The target is a bacterial VCBS repeat-containing protein, or possibly one domain of it.

Target sequence: MQRFAAALSLCLFSTLLTANQQTSAPQVSAQHTHQSPAAKTGGFDQTLFYQSINFHVTSANVGSLNQLRIEPKGLKGDNKPIEKEIDGTVTGAEVADLNADGSPEVYVYATSAGSGSYGSLVAYAANKGKSLSEIHLPSLQDDAKAAKGYRGHDEFKIVENSLVRRFPVYRDKDTNAQPTGGTRQIKYKLKAGEAGWVLKPTRTDNF

Starting binder, an 81-residue helical minibinder: MRVRLSPEQDRRIREIIREYARERGLDPEREVRLYYSALARALEESESEEELREELLLVFAFFSASEWNRLWAIVEEAVRS

Here is the predicted structure of the unmutated complex.
Amino acid sequence: MQRFAAALSLCLFSTLLTANQQTSAPQVSAQHTHQSPAAKTGGFDQTLFYQSINFHVTSANVGSLNQLRIEPKGLKGDNKPIEKEIDGTVTGAEVADLNADGSPEVYVYATSAGSGSYGSLVAYAANKGKSLSEIHLPSLQDDAKAAKGYRGHDEFKIVENSLVRRFPVYRDKDTNAQPTGGTRQIKYKLKAGEAGWVLKPTRTDNF
Amino acid sequence: MRVRLSPEQDRRIREIIREYARERGLDPEREVRLYYSALARALEESESEEELREELLLVFAFFSASEWNRLWAIVEEAVRS
């Protein structure tokens, strides 16, 4: 129940990134860091940059259902915004080139309302810098072993060329506030699939 | 590969983990136990500096860039002894 505190801790990290603005141009890449001012009260509004392409990601973050808007600029073909209803609120967004093909992807993280704080992903790849197509993240239920003890509280982050998902593991008798099964982490690689882009799990760790 | 941390390197890494935990409202000593167990395994089992770095990037995936850079610099010292 109090896993909200973890989200608040992430907000404090965003504050640390703000302090970095006083140092050298953060690395301007600060807009590329996983800085998630998701801790901002109210709406989410960030622009993420990859070379000559950028993604303006916005959501009002009001209530339990929200509209997500992803507006690309600098694509060679179609820069039409993506608009999508999401369950919960946007807590972060990152841009990366996970498959090293020279074209970016944008990864938007959402957390459902309620005590479970279930994480979800809305992600798009810029095909050869021309247009966006959706990236599929398979359901954890496709792997019963990976899903065992999962009751939300996911966090996502890009680490080098992989997407990483981490969540606490619950044992059968655990209360919602006190998971006791440790931590599970899943590493994903971006792959071309039969029907488009897919994030395929390549490794699962339990800590 | 048998990377050994000096006592001073060990202390510096544990303190980085405690700072990580404090900034996030987590129990510092619990986080040290969890992370240090995984760190110790990676130091023992990795066969090269590259493999060690890849393993530790996953272990410390949710550290900030600053936290990661500080931690890796210490491990790098130990690798190059």

The site lies mostly on the target's β-strands, where nonpolar Phe156, Val159, Val164 and Phe207 sit among charged Glu155, Lys157, Arg166, Lys187 and Arg203, with Glu160 on a loop. All structures and binding effects here are computational predictions, with no experimental measurement behind them. Each mutant is made from, and compared with, the best binder so far, called the parent sequence.

## Mutant 1: positions 57 and 62

What do p.Leu57Asp and p.Phe62Ile together mean for binding? Predicted binding is greatly reduced.

In the parent sequence, Leu57 on helix 3 rests against target Val159 and Glu160, while loop residue Phe62 nestles among target Glu155, Phe156, Lys157, Val164 and Arg166. The mutant cannot be placed reliably. An acid beside Glu160 and the loss of an aromatic ring are both plausible causes.

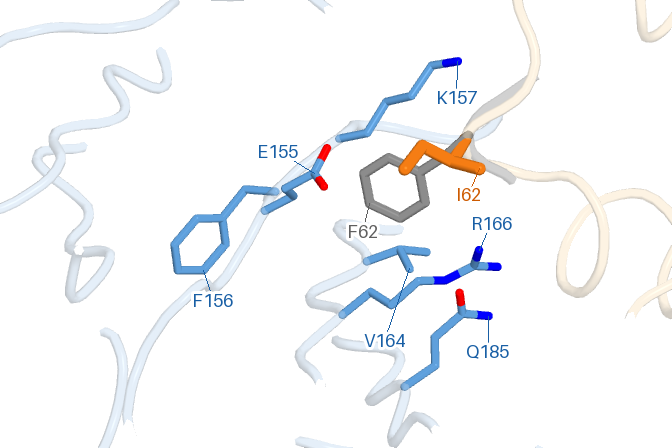
p.Phe62Ile laid onto the parent pose near target Phe156, Val164 and Arg166, with the old side chain gray, the new one orange and target residues blue. Only one of the repeated predictions is pictured each time, with dashes for its possible hydrogen bonds; the text follows the consensus of the predictions, so the two can differ.

## Mutant 2: positions 58 and 62

Is a mutant with p.Leu58Gln and p.Phe62Asn worse at binding than the parent sequence? Yes, it is predicted to be far worse.

Binder Leu58, on helix 3, lies against target Lys187 and Arg203 and makes a backbone hydrogen bond to target Gln185. With both it and Phe62 replaced by polar amides, no dependable binding arrangement emerges, perhaps because too much nonpolar surface is gone.

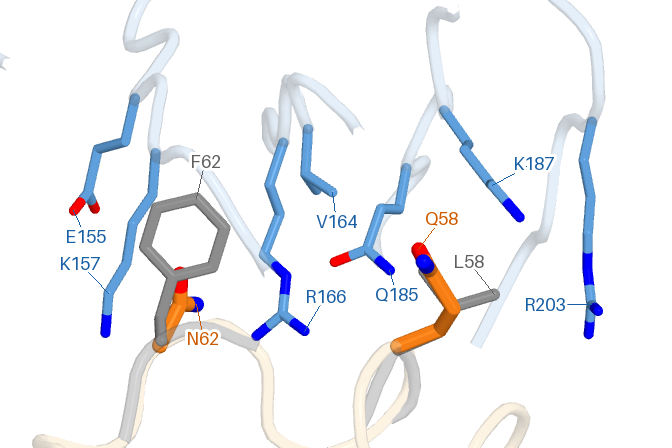
p.Leu58Gln and p.Phe62Asn laid onto the parent pose, with target Val164, Arg166, Lys187 and Arg203.

## Mutant 3: position 59

Would p.Val59Tyr tighten or loosen the grip on the target? Likely neither, by prediction, so the parent sequence stays.

The binder shifts, but this helix 3 position keeps its backbone hydrogen bond to target Arg166. A main-chain contact needs no particular side chain, which may explain why a bulky ring is tolerated.

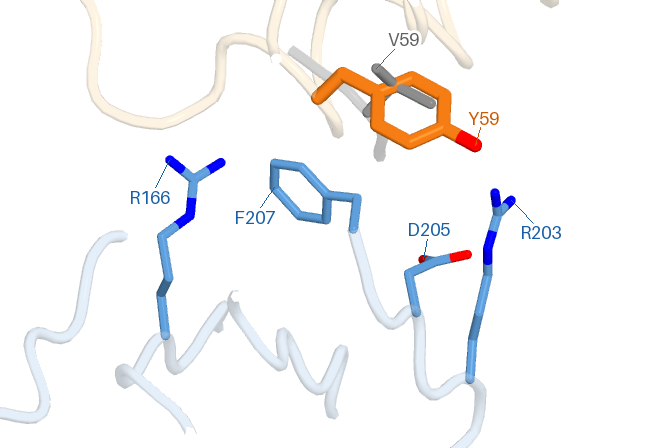
p.Val59Tyr with target Arg166, Arg203 and Phe207.

## Mutant 4: position 62

Does p.Phe62Asn alone hurt or help binding? It hurts predicted binding severely.

This single change is enough to leave the binder without a trustworthy placement. A small amide probably cannot replace the ring's broad contact with target Phe156, Val164 and the hydrocarbon stems of Lys157 and Arg166.

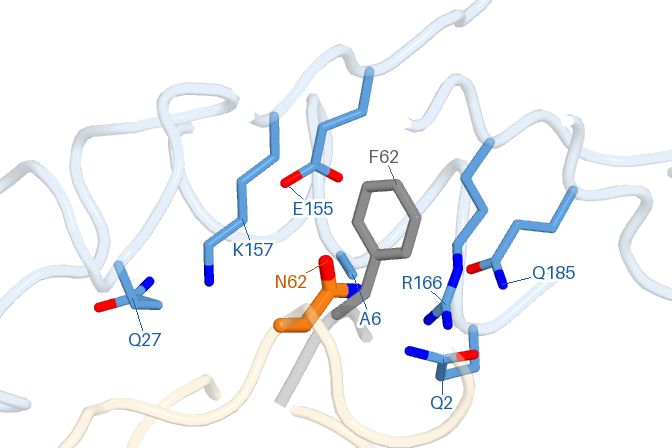
p.Phe62Asn with target Glu155, Lys157, Arg166 and Gln185.

## Mutant 5: position 20

What is the consequence of p.Tyr20Leu for binding? Predicted binding is essentially unaltered, and the change is not kept.

Neither residue at this helix 1 position touches the target consistently. The binder shifts and its Arg24 gains a salt bridge with target Glu155, without evident net benefit.

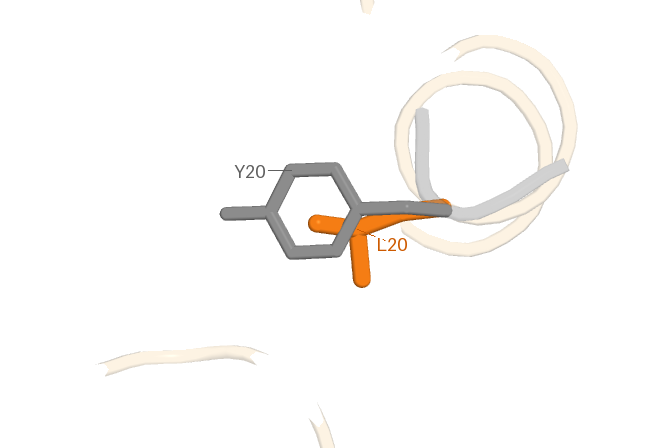
p.Tyr20Leu with the old binder laid onto the new pose and no target residue close enough to draw.

## Mutant 6: positions 59 and 62

Do p.Val59Leu and p.Phe62Ser make a poorer binder than the parent sequence? Yes, a far poorer one in the prediction.

Binder Leu59 preserves the backbone hydrogen bond to target Arg166. Binder Ser62 also hydrogen-bonds to that arginine, but gives up all the ring's packing. Since position 59 tolerates tyrosine, the missing phenylalanine is the likelier cause.

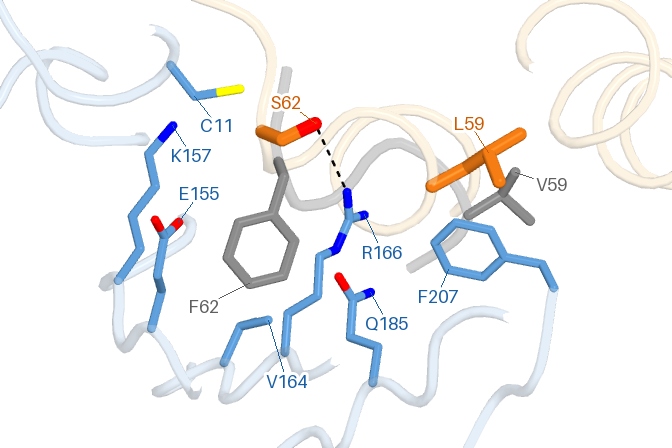
p.Val59Leu and p.Phe62Ser with target Lys157, Val164, Arg166 and Phe207.

## Mutant 7: position 57

Would p.Leu57Gln strengthen or weaken the hold on the target? It is expected to weaken it.

Glutamine still lies against target Glu160 and adds a hydrogen bond to it, but loses leucine's contact with target Val159. Binder Leu26 also meets target Arg3 as the pose shifts. These gains apparently fail to repay the lost nonpolar contact.

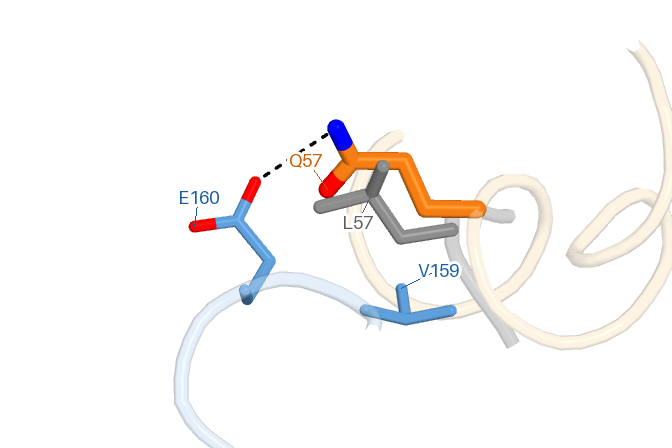
p.Leu57Gln with target Val159 and Glu160.

## Mutant 8: position 53

Does p.Arg53His help or hurt? It hurts modelled binding.

Arg53, on binder helix 3, forms a salt bridge with target Glu160. Histidine, shorter and mostly uncharged, makes no lasting contact, and the binder adopts a different pose. The charge pair may therefore help set the binder's orientation.

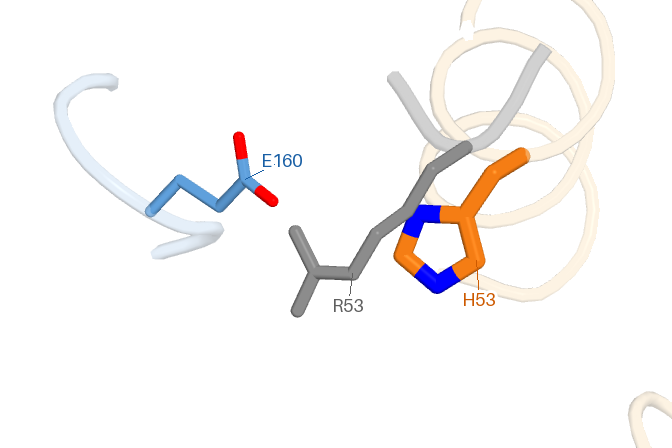
p.Arg53His with target Glu160.

## Mutant 9: positions 37 and 63

How do p.Ser37Gly and p.Phe63Met together affect binding? Predicted binding is enhanced, and both changes enter the parent sequence.

Position 37, on helix 2, has no stable target contact before or after, and loop position 63 keeps its backbone hydrogen bond to target Lys157. As the pose shifts, binder Leu58 gains a backbone hydrogen bond to target Arg166. That may contribute, but this mutant cannot show which change is responsible.

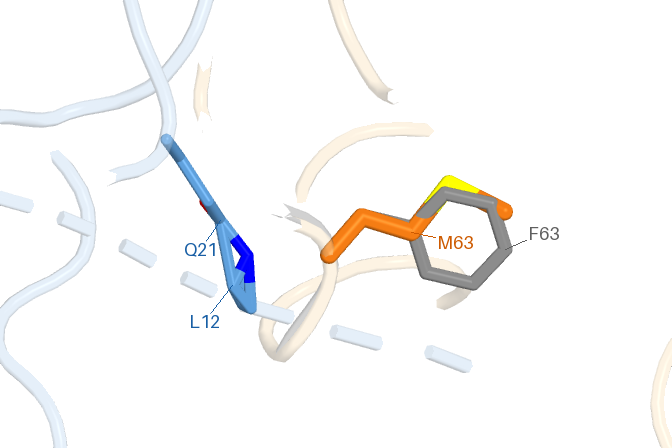
p.Phe63Met with the old binder laid onto the new pose, beside target Leu12 and Gln21.

## Mutant 10: position 34

Is the p.Leu34Ile mutant worse at binding than the new parent sequence? No, they are predicted to be comparable, and leucine stays.

Leu34, on binder helix 2, only grazes target Thr183 and Phe207. Isoleucine settles against Phe207, but making that contact is evidently not enough in itself.

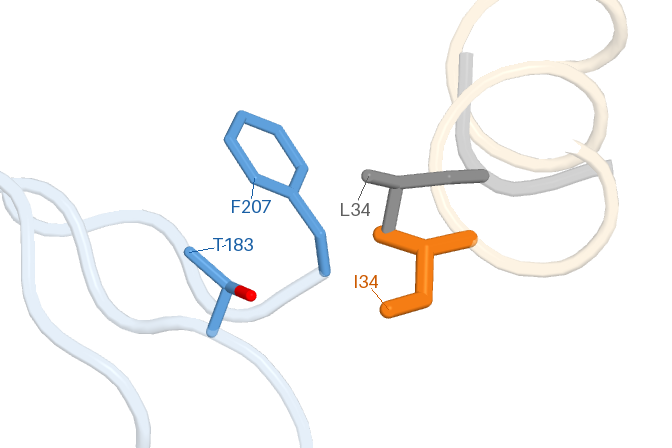
p.Leu34Ile with target Thr183 and Phe207.

## Mutant 11: position 76

Would p.Glu76Arg tighten or loosen the grip? It is predicted to tighten it, and the change is carried forward.

This helix 4 position has no persistent target contact with either residue, so the contacts do not explain the gain. The pose shifts, and the charge reversal might act through overall electrostatics or the binder's own fold.

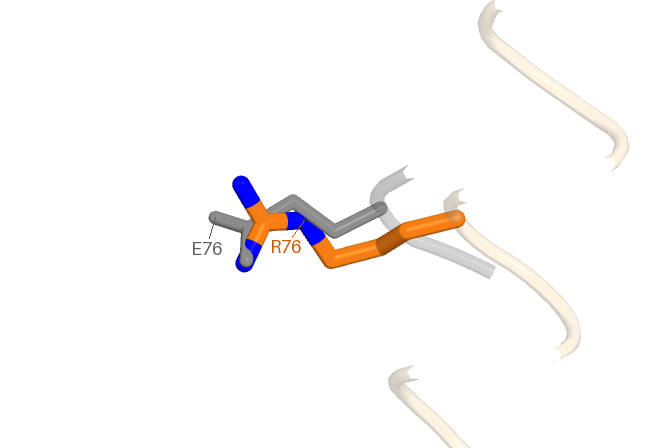
p.Glu76Arg, with no target residue near enough to draw.

## Mutant 12: position 62

Does p.Phe62Tyr hurt or help binding? It hurts badly, according to the prediction.

Tyrosine hydrogen-bonds to the backbone of target Glu155, Val164 and Arg166, but no longer packs against Phe156 or Val164. Binder Tyr35 also stops packing against target Arg166. Accommodating the hydroxyl probably draws the ring out of its preferred seat.

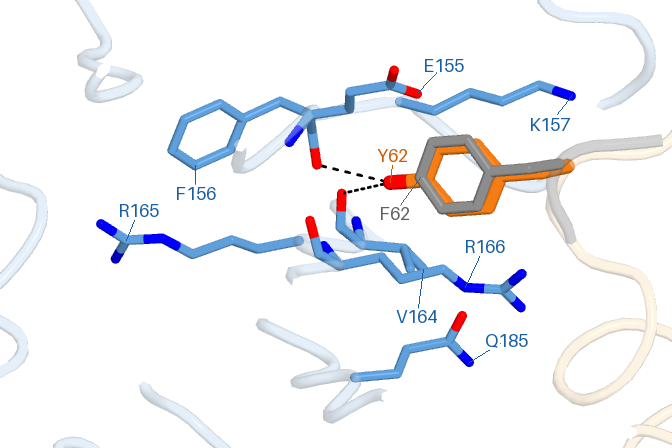
p.Phe62Tyr with target Glu155, Phe156, Lys157, Val164 and Arg166.

## Mutant 13: position 55

What does p.Glu55Asp do to binding? Computed binding is reduced.

Either acid at this helix 3 position forms a salt bridge with target Arg203. Aspartate is one methylene shorter, however, and the binder shifts, losing the packing of its Tyr35 against target Arg166. Keeping the bridge with less reach may compromise the wider fit.

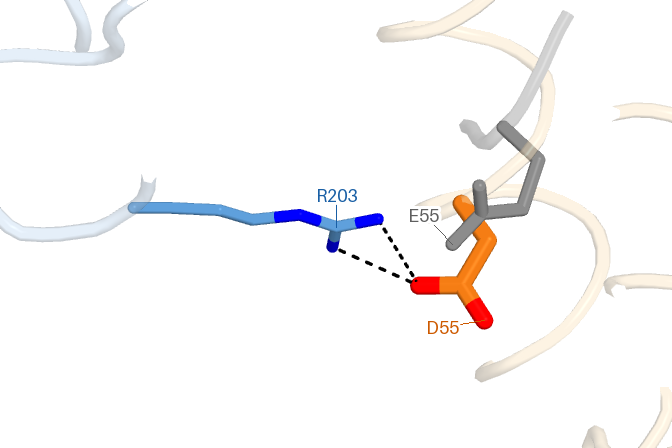
p.Glu55Asp with target Arg203.

## Mutant 14: positions 20 and 24

Is a mutant with p.Tyr20Leu and p.Arg24Asn a weaker binder than the parent sequence? Yes, it is modelled as much weaker.

On binder helix 1, position 20 still has no regular target contact, and Asn24 loses only arginine's glancing touch on target Ser14. These contacts do not explain so large a drop. Suspicion falls on p.Arg24Asn or the combination, since p.Tyr20Leu alone is neutral, albeit in an earlier parent sequence.

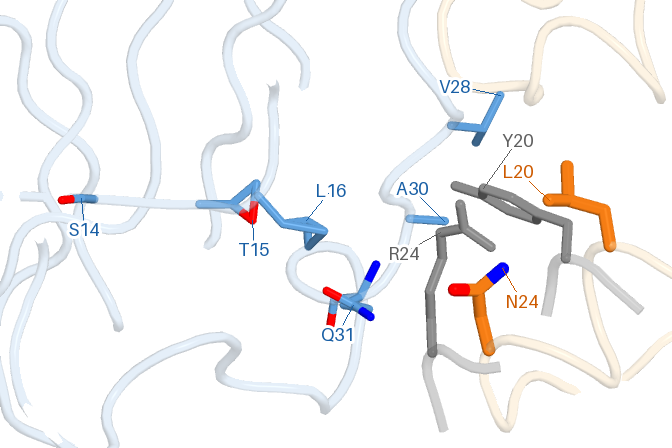
p.Tyr20Leu and p.Arg24Asn with target Ser14, Thr15 and Leu16.

## Mutant 15: position 34

Would p.Leu34Met firm up or loosen the hold on the target? It is expected to firm it up, and methionine joins the parent sequence.

Methionine lies against target Phe207, which leucine only brushes, although binder Tyr35 loses its packing against target Arg166. Isoleucine reaches Phe207 too without benefit, so the gain may reflect how a flexible, sulfur-containing chain fits the aromatic ring.

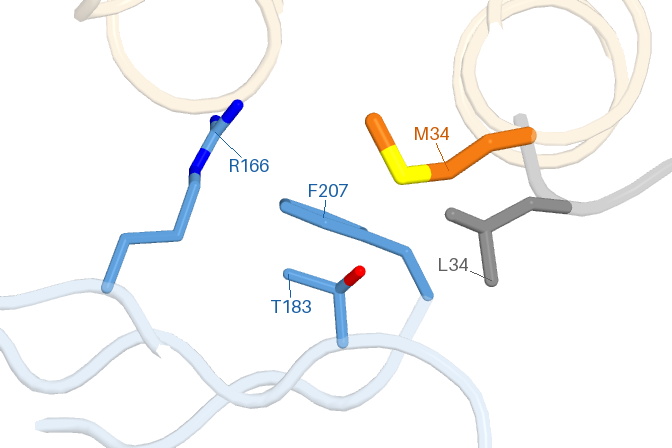
p.Leu34Met with target Arg166, Thr183 and Phe207.

## Mutant 16: position 62

With Met34 in the binder, does p.Phe62Tyr help or hurt? It again hurts predicted binding greatly.

Tyrosine hydrogen-bonds to the backbone of target Glu155 and this time retains the packing against target Val164. Contact with target Phe156 is still lost, suggesting that the hydroxyl keeps the ring from seating fully.

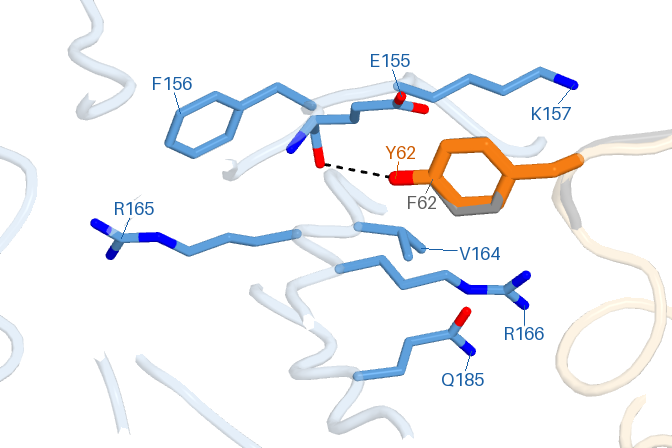
p.Phe62Tyr with the old binder laid onto the new pose, among target Glu155, Phe156, Val164 and Arg166.

## Mutant 17: position 63

How does the reversion p.Met63Phe affect binding? Predicted binding is about the same, so methionine stays.

Both residues hydrogen-bond to target Lys157 through the backbone, so the side chain seems to matter little. This points toward p.Ser37Gly as the useful change in mutant 9, although it is never tested alone.

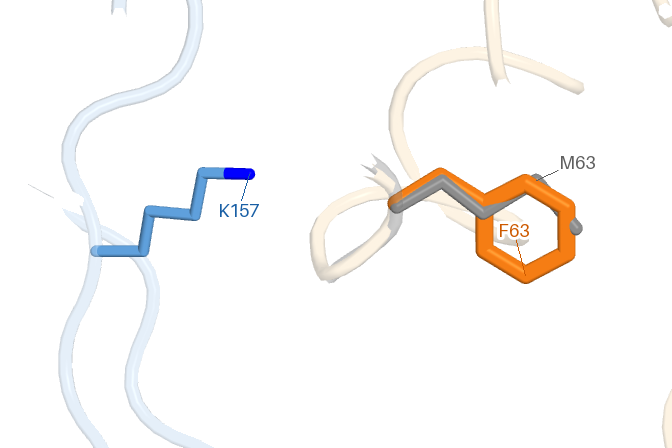
p.Met63Phe with the old binder laid onto the new pose, beside target Lys157.

## Mutant 18: positions 38 and 62

Do p.Ala38Phe and p.Phe62Tyr leave the binder worse than the parent sequence? Yes, its computed binding is far worse.

Position 38, on helix 2, contacts target Phe207 as either residue. Binder Tyr62 again bonds to the backbone of target Glu155 while missing Phe156, and binder Val59 loses its backbone hydrogen bond to target Arg166. Tyrosine alone causes a large drop, so the effect of Phe38 remains unknown.

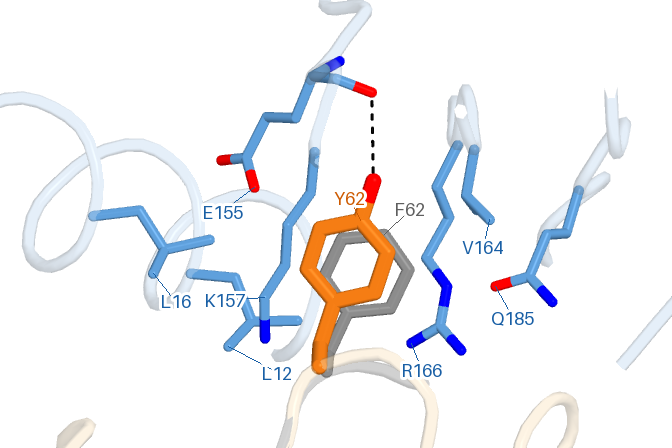
p.Phe62Tyr with the old binder laid onto the new pose, among target Glu155, Lys157, Val164 and Arg166.

## The resulting design

The best design overall is mutant 15, which carries p.Leu34Met, p.Ser37Gly, p.Phe63Met and p.Glu76Arg. It is predicted to bind far better than the starting binder, and its interface is modelled with confidence.

Final sequence: MRVRLSPEQDRRIREIIREYARERGLDPEREVRMYYGALARALEESESEEELREELLLVFAFMSASEWNRLWAIVREAVRS

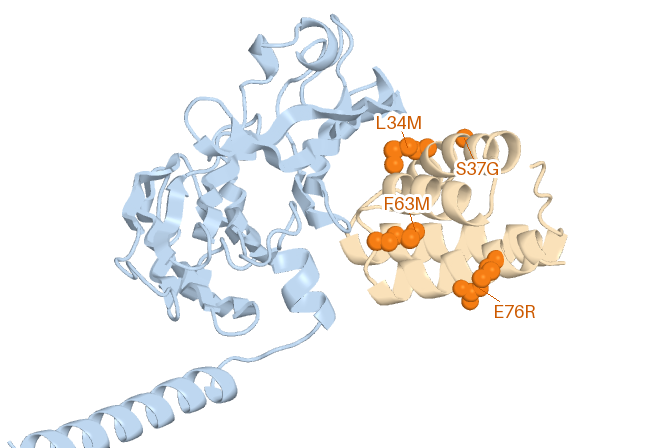
The whole final complex, with the target pale blue, the binder pale orange and the side chains that differ from the start as orange spheres.

## What this target wants

Above all, the predictions favor phenylalanine at binder position 62, seated among target Glu155, Phe156, Lys157, Val164 and Arg166. On binder helix 3, they favor nonpolar Leu57 against target Val159, and long charged side chains at 53 and 55: arginine for target Glu160 and glutamate for target Arg203. Binder Leu58 lies along target Lys187 and Arg203, though it is never changed alone. Over target Phe207, methionine is preferred at binder position 34, with Ala38 alongside.

Binder Tyr35 and the backbone at 59 hydrogen-bond to target Arg166, and the backbone at 61 and 63 to target Lys157. Positions 59 and 63 accept the single replacements tried. Binder Gly37 and Arg76 accompany predicted gains without steady target contact.

The predictions argue against replacing binder Phe62, even with tyrosine, trading nonpolar packing for hydrogen bonds, shortening the salt-bridging side chains, or combining p.Tyr20Leu with p.Arg24Asn.